Editing a nanobody against a Geomonas Mut7-C protein

The target is a ubiquitin Mut7-C domain-containing protein from Geomonas.

Target sequence: MLAKGTATVQMLGDLRLLRMQRGLAATVEVAIPPCGFAASVLARDLGLPLERIEAVLVNHQGFRLDHCIRSGDRVAFVPKEHLEKPPHTGPPIPLNANSP

Starting nanobody, numbered sequentially rather than by an antibody scheme: QVQLQESGGGLVMTGGSLRLSCAVSGRTFILLVVAWFRQAPGKEREFVSGMNLVSGDTYSADSVKDRFTISRDKTKNTVYLQMNSLKPEDTAVYYCAASIAYSSSTPRREAAYQYWGQGTQVTVSS

The predicted pose of the binder on its target:
């Protein structure tokens, strides 16, 4: 506990909609241990279906889900495109929204 | 996996005090927030008090903020709820809950918490 920090995590597109349907925020802080935390483990802990995640953006760069998340990172989970389009239930979130 | 176990409930007279404990075990390194909820008979479960485990910041429902204090013992993975000036309307089952995530927009919502204890009964008599 003493050595852990946090990262900011945003869930985009259909992942955002999933969070909102569960009554959860689509942008959150999460605890990150000193050794880091694989993006796939973080996504699983947040209840995200891994099969629906295309990539993770970390500090404006794209990575696979085995990438290690560290304290202070700005993280965004990017959803996959479906083979069949699901019904649209909310506004889309831009895939590159984390840059000023 | 995270496990939470509450203790310290009981019967107390109006104006009395109790301290509840929440022992946290398992993958505790993933947790960012621990909070207390309560459920009175015939009512929905409601937020009582919470703590961010990294910043140490606390937040409480307005109805209890001057009487209840959340704290922790970092060495024992234990979070406490000190309840003072108890009233009959504080009678409820008290639950410890934990989350891996924090958002200032939803910190009091039951849905924001993934891990729950079994509850401990607090009864405040007249």
């Amino acid at each position: 506990m003493l050595a852990k920090g946090t990262a900011t995590v945003q869930m985009l597109g259909d992942l955002r909609l999933l969070r909102m349907q569960r009554g959860l925020a689509a942008t959150v802080e999460v605890a990150i241990p000193p050794c880091g935390f694989a993006a796939s483990v973080l996504a699983r802990d947040l209840g995200l279906p891994l099969e629906r995640i295309e990539a993770v953006l970390v500090n404006h760069q794209g990575f696979r889900l085995d990438h290690c998340i560290r304290s202070g990172d700005r993280v965004a989970f990017v959803p996959k495109e479906h083979l069949e389009k699901p019904p649209h239930t909310g506004p889309p979130i831009p895939l590159n929204a984390n840059s000023p | 996996q995270v496990q939470l176990q509450e203790s310290g409930g009981g019967l107390v007279m109006t104006g009395g005090s109790l301290r509840l404990s929440c022992a946290v075990s398992g993958r505790t390194f993933i947790l960012l927030v621990v909070a207390w909820f309560r459920q009175a008979p015939g009512k929905e479960r409601e937020f009582v008090s919470g703590m961010n485990l990294v910043s140490g910041d606390t937040y409480s429902a307005d109805s209890v903020k001057d009487r209840f204090t959340i704290s922790r013992d970092k060495t024992k993975n234990t979070v406490y709820l000190q309840m003072n000036s108890l009233k009959p309307e504080d009678t409820a089952v008290y639950y410890c809950a934990a989350s891996i995530a924090y958002s200032s927009s939803t910190p009091r919502r039951e849905a924001a918490y993934q891990y729950w204890g079994q509850g401990t009964q607090v009864t405040v008599s007249s």

Every structure and binding outcome here is a computed prediction, with no measurement behind it.

The first step makes R27->H and I30->R in the binder's CDR1 loop and I100->Y in CDR3. R27 forms a salt bridge with the target's helix residue D45, I30 rests on target F37, and I100 lies against target D45 and L46. Is this variant predicted to be the better binder? No, it is predicted worse. H27 loses the bridge, R30 takes it over while keeping F37, and Y100 touches only D45. Relocating the charge may be a poor trade, or tyrosine may be too bulky beside the helix.

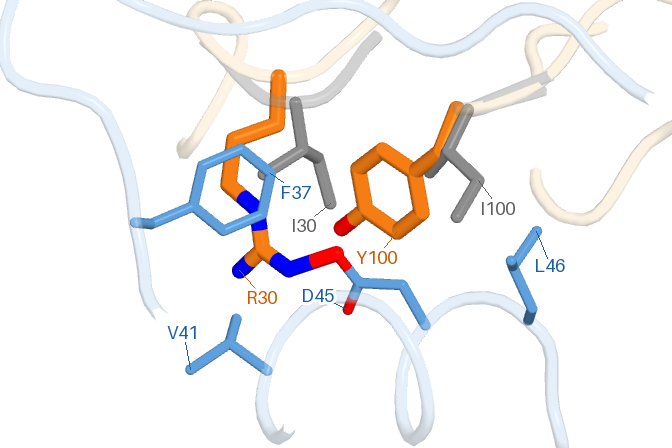
Binder edits I100->Y and I30->R near target F37, V41, D45 and L46, with old side chains gray, new ones orange and target residues blue. The close-ups each come from a single predicted structure, whose polar contacts are dashed; the description keeps to bonds found in a majority of the models.

Binder R27 pairs with target D45, L32 covers the target strand at E29, V30 and A31, and Y102 shares a backbone hydrogen bond with E29. Would R27->Y, L32->F and Y102->R tighten or loosen the grip? Loosen it greatly, the prediction says. No reliable binding arrangement emerges, perhaps because the helix and strand contacts are disturbed together.

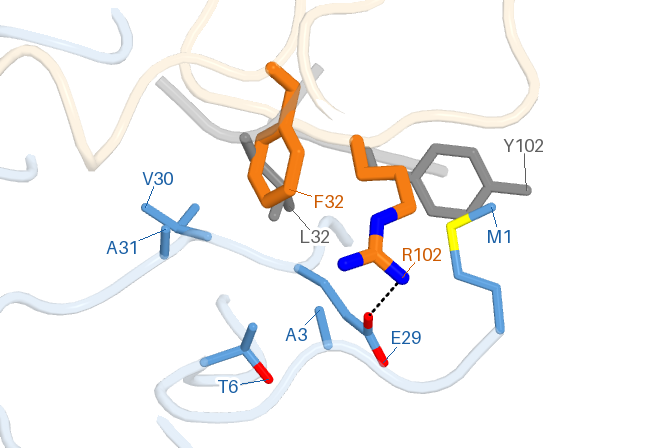
Binder edits L32->F and Y102->R near target T6, E29, V30 and A31.

How would you describe the impact of L53->F, Y102->H and R109->H? In the binder, L53 of CDR2 touches target M1, Y102 bonds to target E29, and R109 hydrogen-bonds to the backbone of target G23. The predicted impact is strongly negative. The nanobody cannot be placed with confidence, so no contacts reveal which edit is responsible.

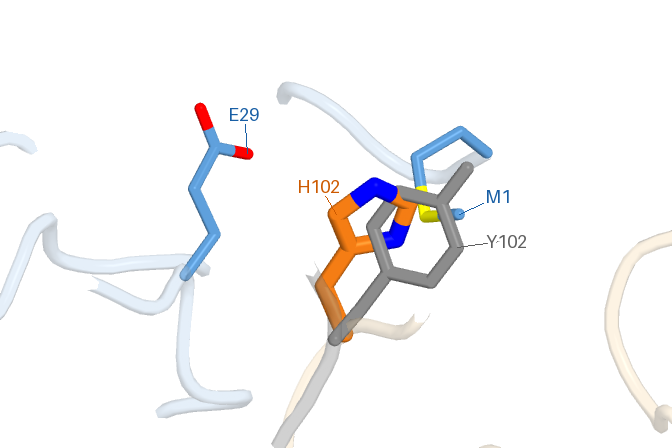
Binder edit Y102->H near target M1 and E29.

The next step combines I30->W, A101->G and Y102->N, at binder positions that meet target F37, V28 and E29, respectively. Is this variant expected to bind better? No, far worse, and its placement is uncertain. Glycine removes the methyl group that meets V28 and adds flexibility, which might unsettle the neighboring backbone bond, though the other edits could matter as much.

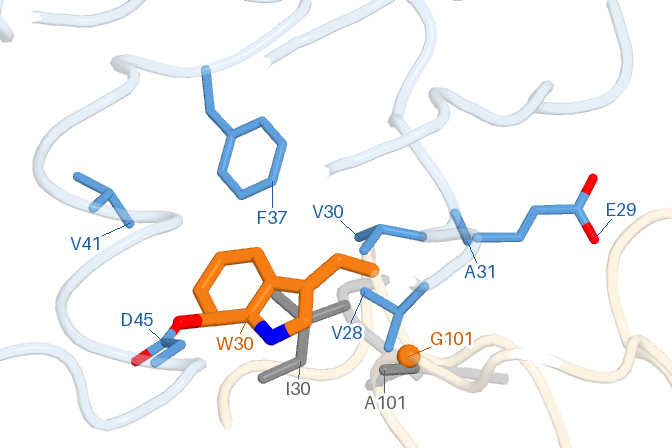
Binder edits I30->W and A101->G near target V28, E29, F37 and D45.

Would R27->I, L53->T and R109->T strengthen or weaken the hold, given that the old residues engage target D45, M1 and G23? Weaken it sharply, by prediction. The model finds no dependable orientation. Losing both arginines plausibly costs polar contacts that short, neutral side chains cannot replace.

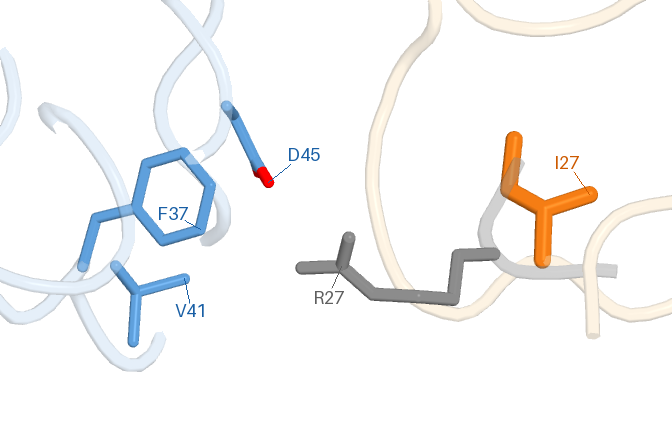
Binder edit R27->I near target F37, V41 and D45.

Binder I100 sits on target D45 and L46, while A111 grazes target R22, G23 and L24, and A112 grazes L24. What impact do I100->L, A111->F and A112->I have? A negative one on predicted binding. L100 keeps both helix contacts, F111 presses on G23, and I112 on L24. The contacts do not explain the decline, but they show that added packing need not help.

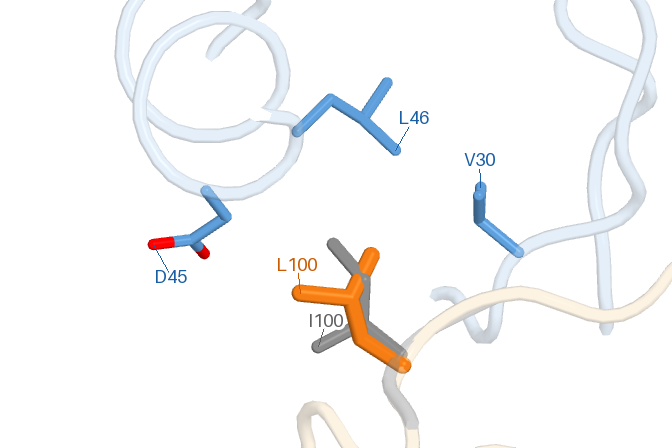
Binder edit I100->L near target V30, D45 and L46.

Now come S103->M, R109->Y and A112->L. Binder S103 skims target A25, T27 and V28, R109 bonds to target G23, and A112 brushes target L24. Is this the better binder? No, it is predicted much worse, with no trustworthy pose. Bulky replacements may crowd CDR3 against this target loop, and the arginine is lost as well.

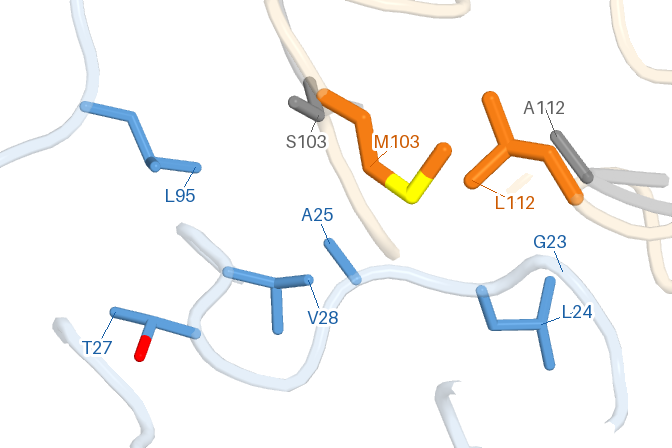
Binder edits S103->M and A112->L near target G23, L24, A25, T27 and V28.

Binder L31 makes a backbone hydrogen bond to target K4, V54 lies on target K4 and T6, and Y102 bonds to target E29. Would L31->S, V54->F and Y102->L tighten or loosen the modelled grip? Loosen it greatly. The nanobody shifts: S31 only grazes target A31 and P33, F54 adds A31, and L102 trades the E29 bond for contact with target V28. Binder T28 and I100 gain contacts, but L32 leaves the strand. Those gains apparently cannot replace the original strand pairing.

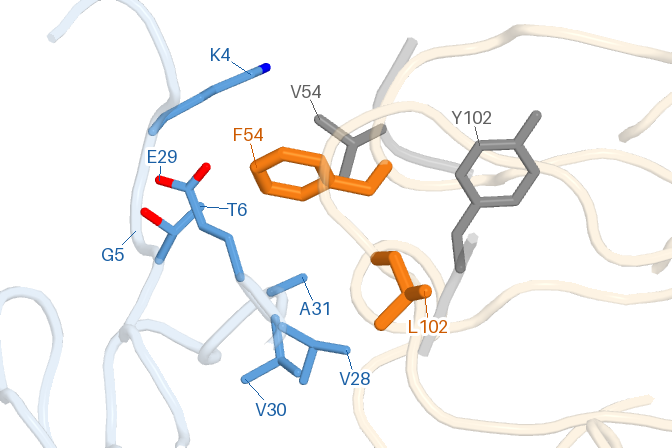
Binder edits V54->F and Y102->L near target K4, T6, V28, E29 and A31, with the old binder laid onto the new pose.

How would you rate L31->F, S105->F and A112->G, where the old residues bond to target K4, brush target A25 and brush target L24, respectively? Strongly negative, in the prediction. The complex has no well-defined arrangement, so the cause is unclear. The starting design remains the incumbent, the best so far.

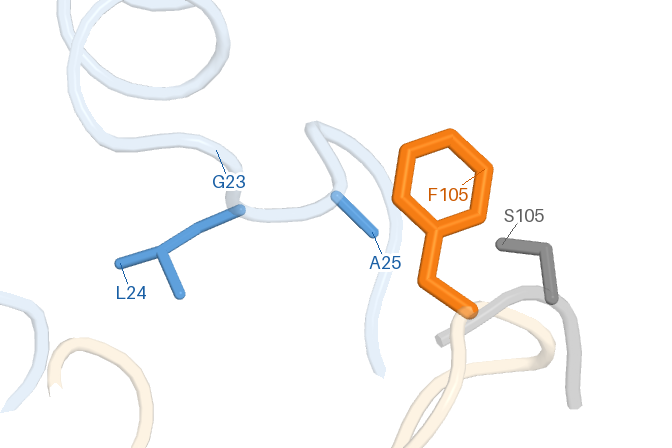
Binder edit S105->F near target G23, L24 and A25.

Binder F29 makes a backbone bond to target K4 and rests on target P33 and F37, I100 meets target D45 and L46, and R109 bonds to target G23. Is the variant with F29->Y, I100->V and R109->K predicted to bind better? Yes, and it becomes the incumbent, carrying all three edits forward. Y29 keeps only P33, V100 only D45, and K109 just grazes G23. These sparser contacts do not explain the gain. Each edit preserves its side chain's character, and valine may fit the helix more easily, but none can be credited alone.

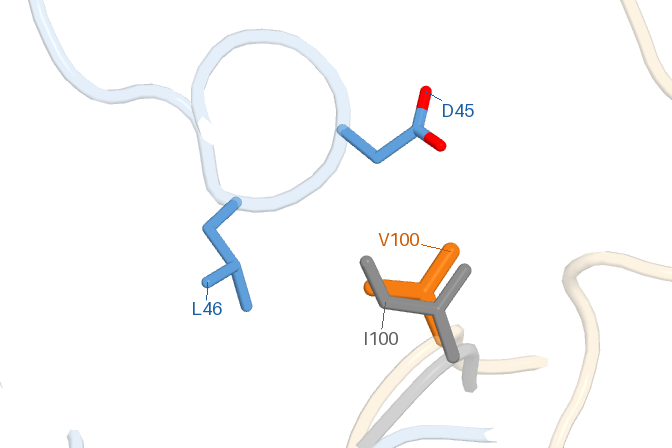
Binder edit I100->V near target D45 and L46.

Would Y29->L, L32->Y and E110->G tighten or loosen the incumbent's grip? Its Y29 rests on target P33, L32 covers target E29 through A31, and E110 has no lasting partner. They are predicted to loosen it greatly. L29 moves to target F37 and Y32 additionally reaches target T6. In the shifted pose, binder I30 meets A31 and P33, and V100 bonds to the A31 backbone. The larger ring at 32 may push the nanobody out of its preferred seat.

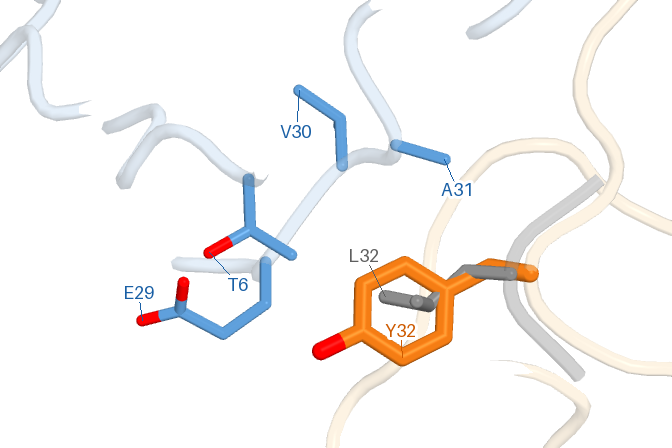
Binder edit L32->Y near target T6, E29, V30 and A31.

Another step makes Y29->R, E110->I and A111->L. Binder Y29 touches target P33, E110 makes no stable contact, and A111 skims target R22 and L24. What is the expected impact? Strongly negative. R29 keeps P33, I110 stays unengaged, and L111 presses on R22 and L24. Binder V100 gains a backbone bond with target A31, and T106 meets L24. The contacts leave the loss unexplained, although arginine may suit a proline surface less than an aromatic ring does.

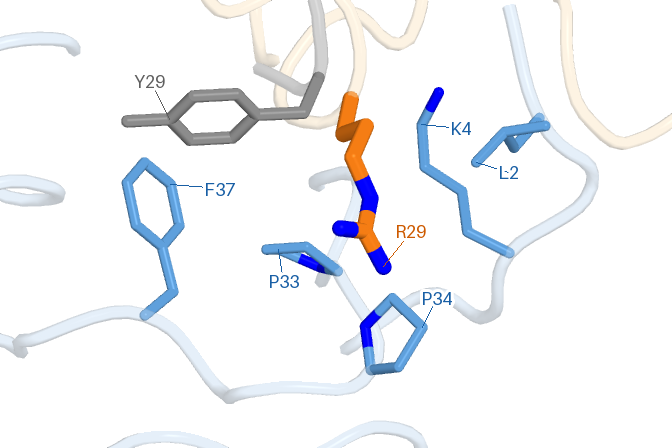
Binder edit Y29->R near target K4, P33, P34 and F37.

Binder T28 brushes target K4, S103 skims target A25, T27 and V28, and P107 has no steady partner. Do T28->I, S103->A and P107->A give a better predicted binder? Yes, and all three pass into the new incumbent. I28 now brushes target M1, A103 keeps the same light contacts, and A107 stays unengaged. With so little change at the interface, the benefit might lie in loop shape.

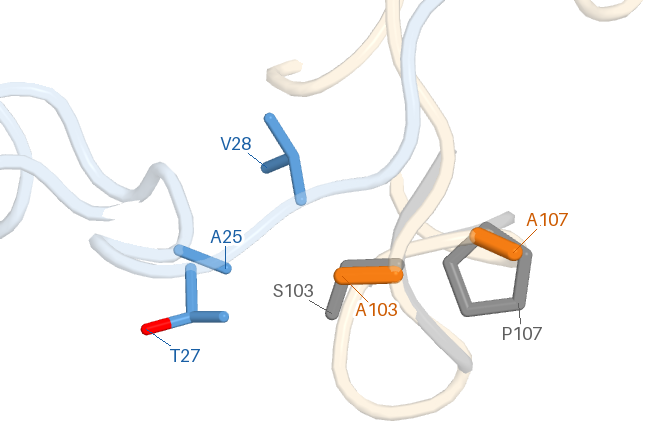
Binder edits S103->A and P107->A near target A25, T27 and V28.

Binder Y102 bonds to target E29, while T106 and A111 lightly touch the target stretch from R22 to A25. Would Y102->T, T106->I and A111->I tighten or loosen the hold? Loosen it, by prediction. T102 keeps the backbone bond, I106 settles on target L24 and A25, and I111 on L24. The bond thus does not require tyrosine, but losing the ring or adding bulk near the loop may still carry a cost.

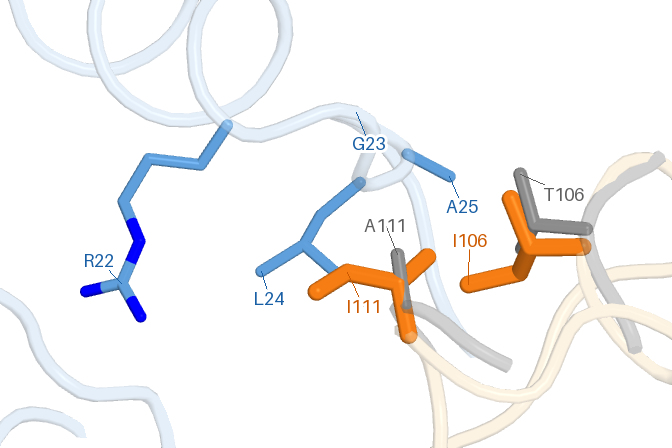
Binder edits T106->I and A111->I near target R22, G23, L24 and A25.

How would you describe the impact of A103->S, E110->P and A111->P? Binder A103 grazes target A25, T27 and V28, E110 lacks a regular partner, and A111 grazes target R22 through L24. The predicted impact is negligible, and the incumbent stays. Contacts are unchanged, suggesting that this edge tolerates compact residues.

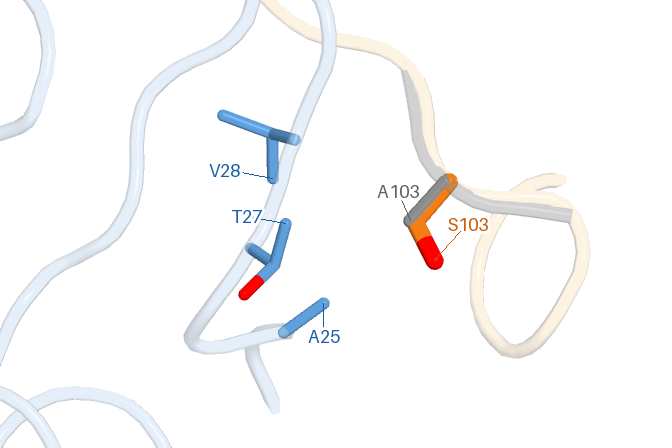
Binder edit A103->S near target A25, T27 and V28.

Binder Y29 lies on target P33, L32 spans target E29 through A31, and L53 now has no stable contact. Is the variant with Y29->F, L32->V and L53->F predicted to be better? No, worse. F29 keeps P33, V32 only skims E29 and A31, F53 brushes target K4, and binder V54 loses its contact with target G5. Valine is probably too short to cover the strand, though this step does not isolate it.

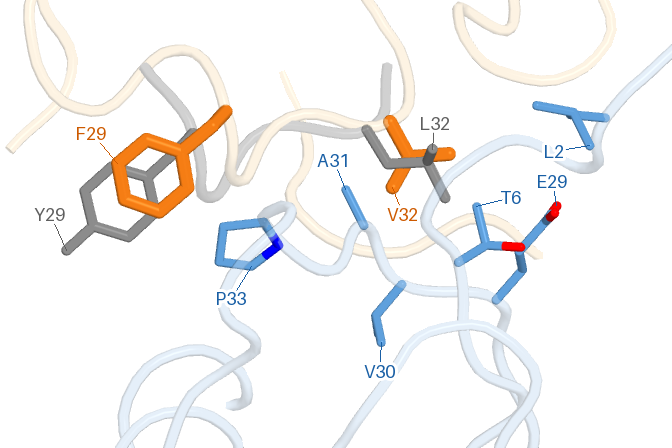
Binder edits L32->V and Y29->F near target E29, V30, A31 and P33.

Binder A101 nestles against target V28, S105 brushes target A25, and A111 skims target R22 through L24. Would A101->Y, S105->W and A111->Y tighten or loosen the grip? Loosen it greatly, according to the model. No convincing pose appears, plausibly because three large rings cannot fit where small residues sat.

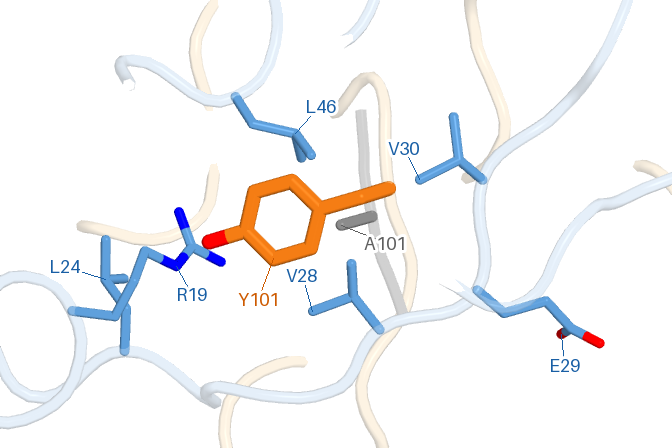
Binder edit A101->Y near target L24, V28, E29, V30 and L46.

The best design overall carries T28->I, F29->Y, I100->V, S103->A, P107->A and R109->K. It is predicted to bind far better than the start, through a confidently modelled interface.

Final sequence: QVQLQESGGGLVMTGGSLRLSCAVSGRIYILLVVAWFRQAPGKEREFVSGMNLVSGDTYSADSVKDRFTISRDKTKNTVYLQMNSLKPEDTAVYYCAASVAYASSTARKEAAYQYWGQGTQVTVSS

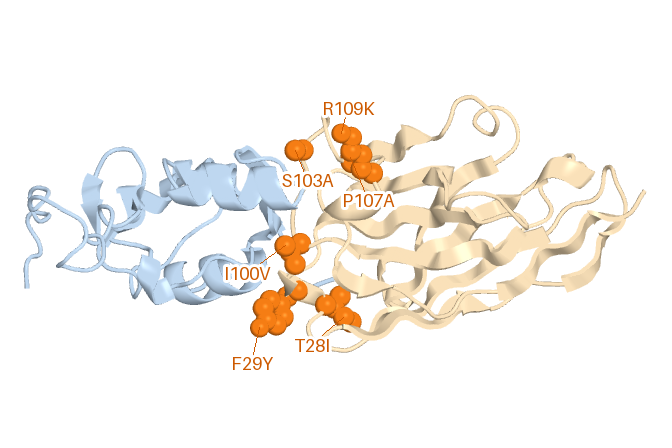
The whole final complex, with the target pale blue, the binder pale orange and side chains that differ from the start as orange spheres.

The predictions favor a binder that lies along the target strand from V28 to A31, with leucine at binder position 32, a small alanine at 101, and Y102 bonded backbone to backbone with target E29. On the helix, target D45 takes a salt bridge from binder R27 and packing from the aliphatic I30 and V100. An aromatic Y29 covers target P33, and a compact V54 meets target G5 and T6.

Because edits came in groups, preferences at single positions remain inferences. The predictions favor keeping a positive charge at binder positions 27 and 109, and compact residues at 103, 105, 111 and 112. They disfavor replacing Y102, enlarging or shortening L32, and adding bulky hydrophobic groups against target R22 through A25, even when those groups make new contacts.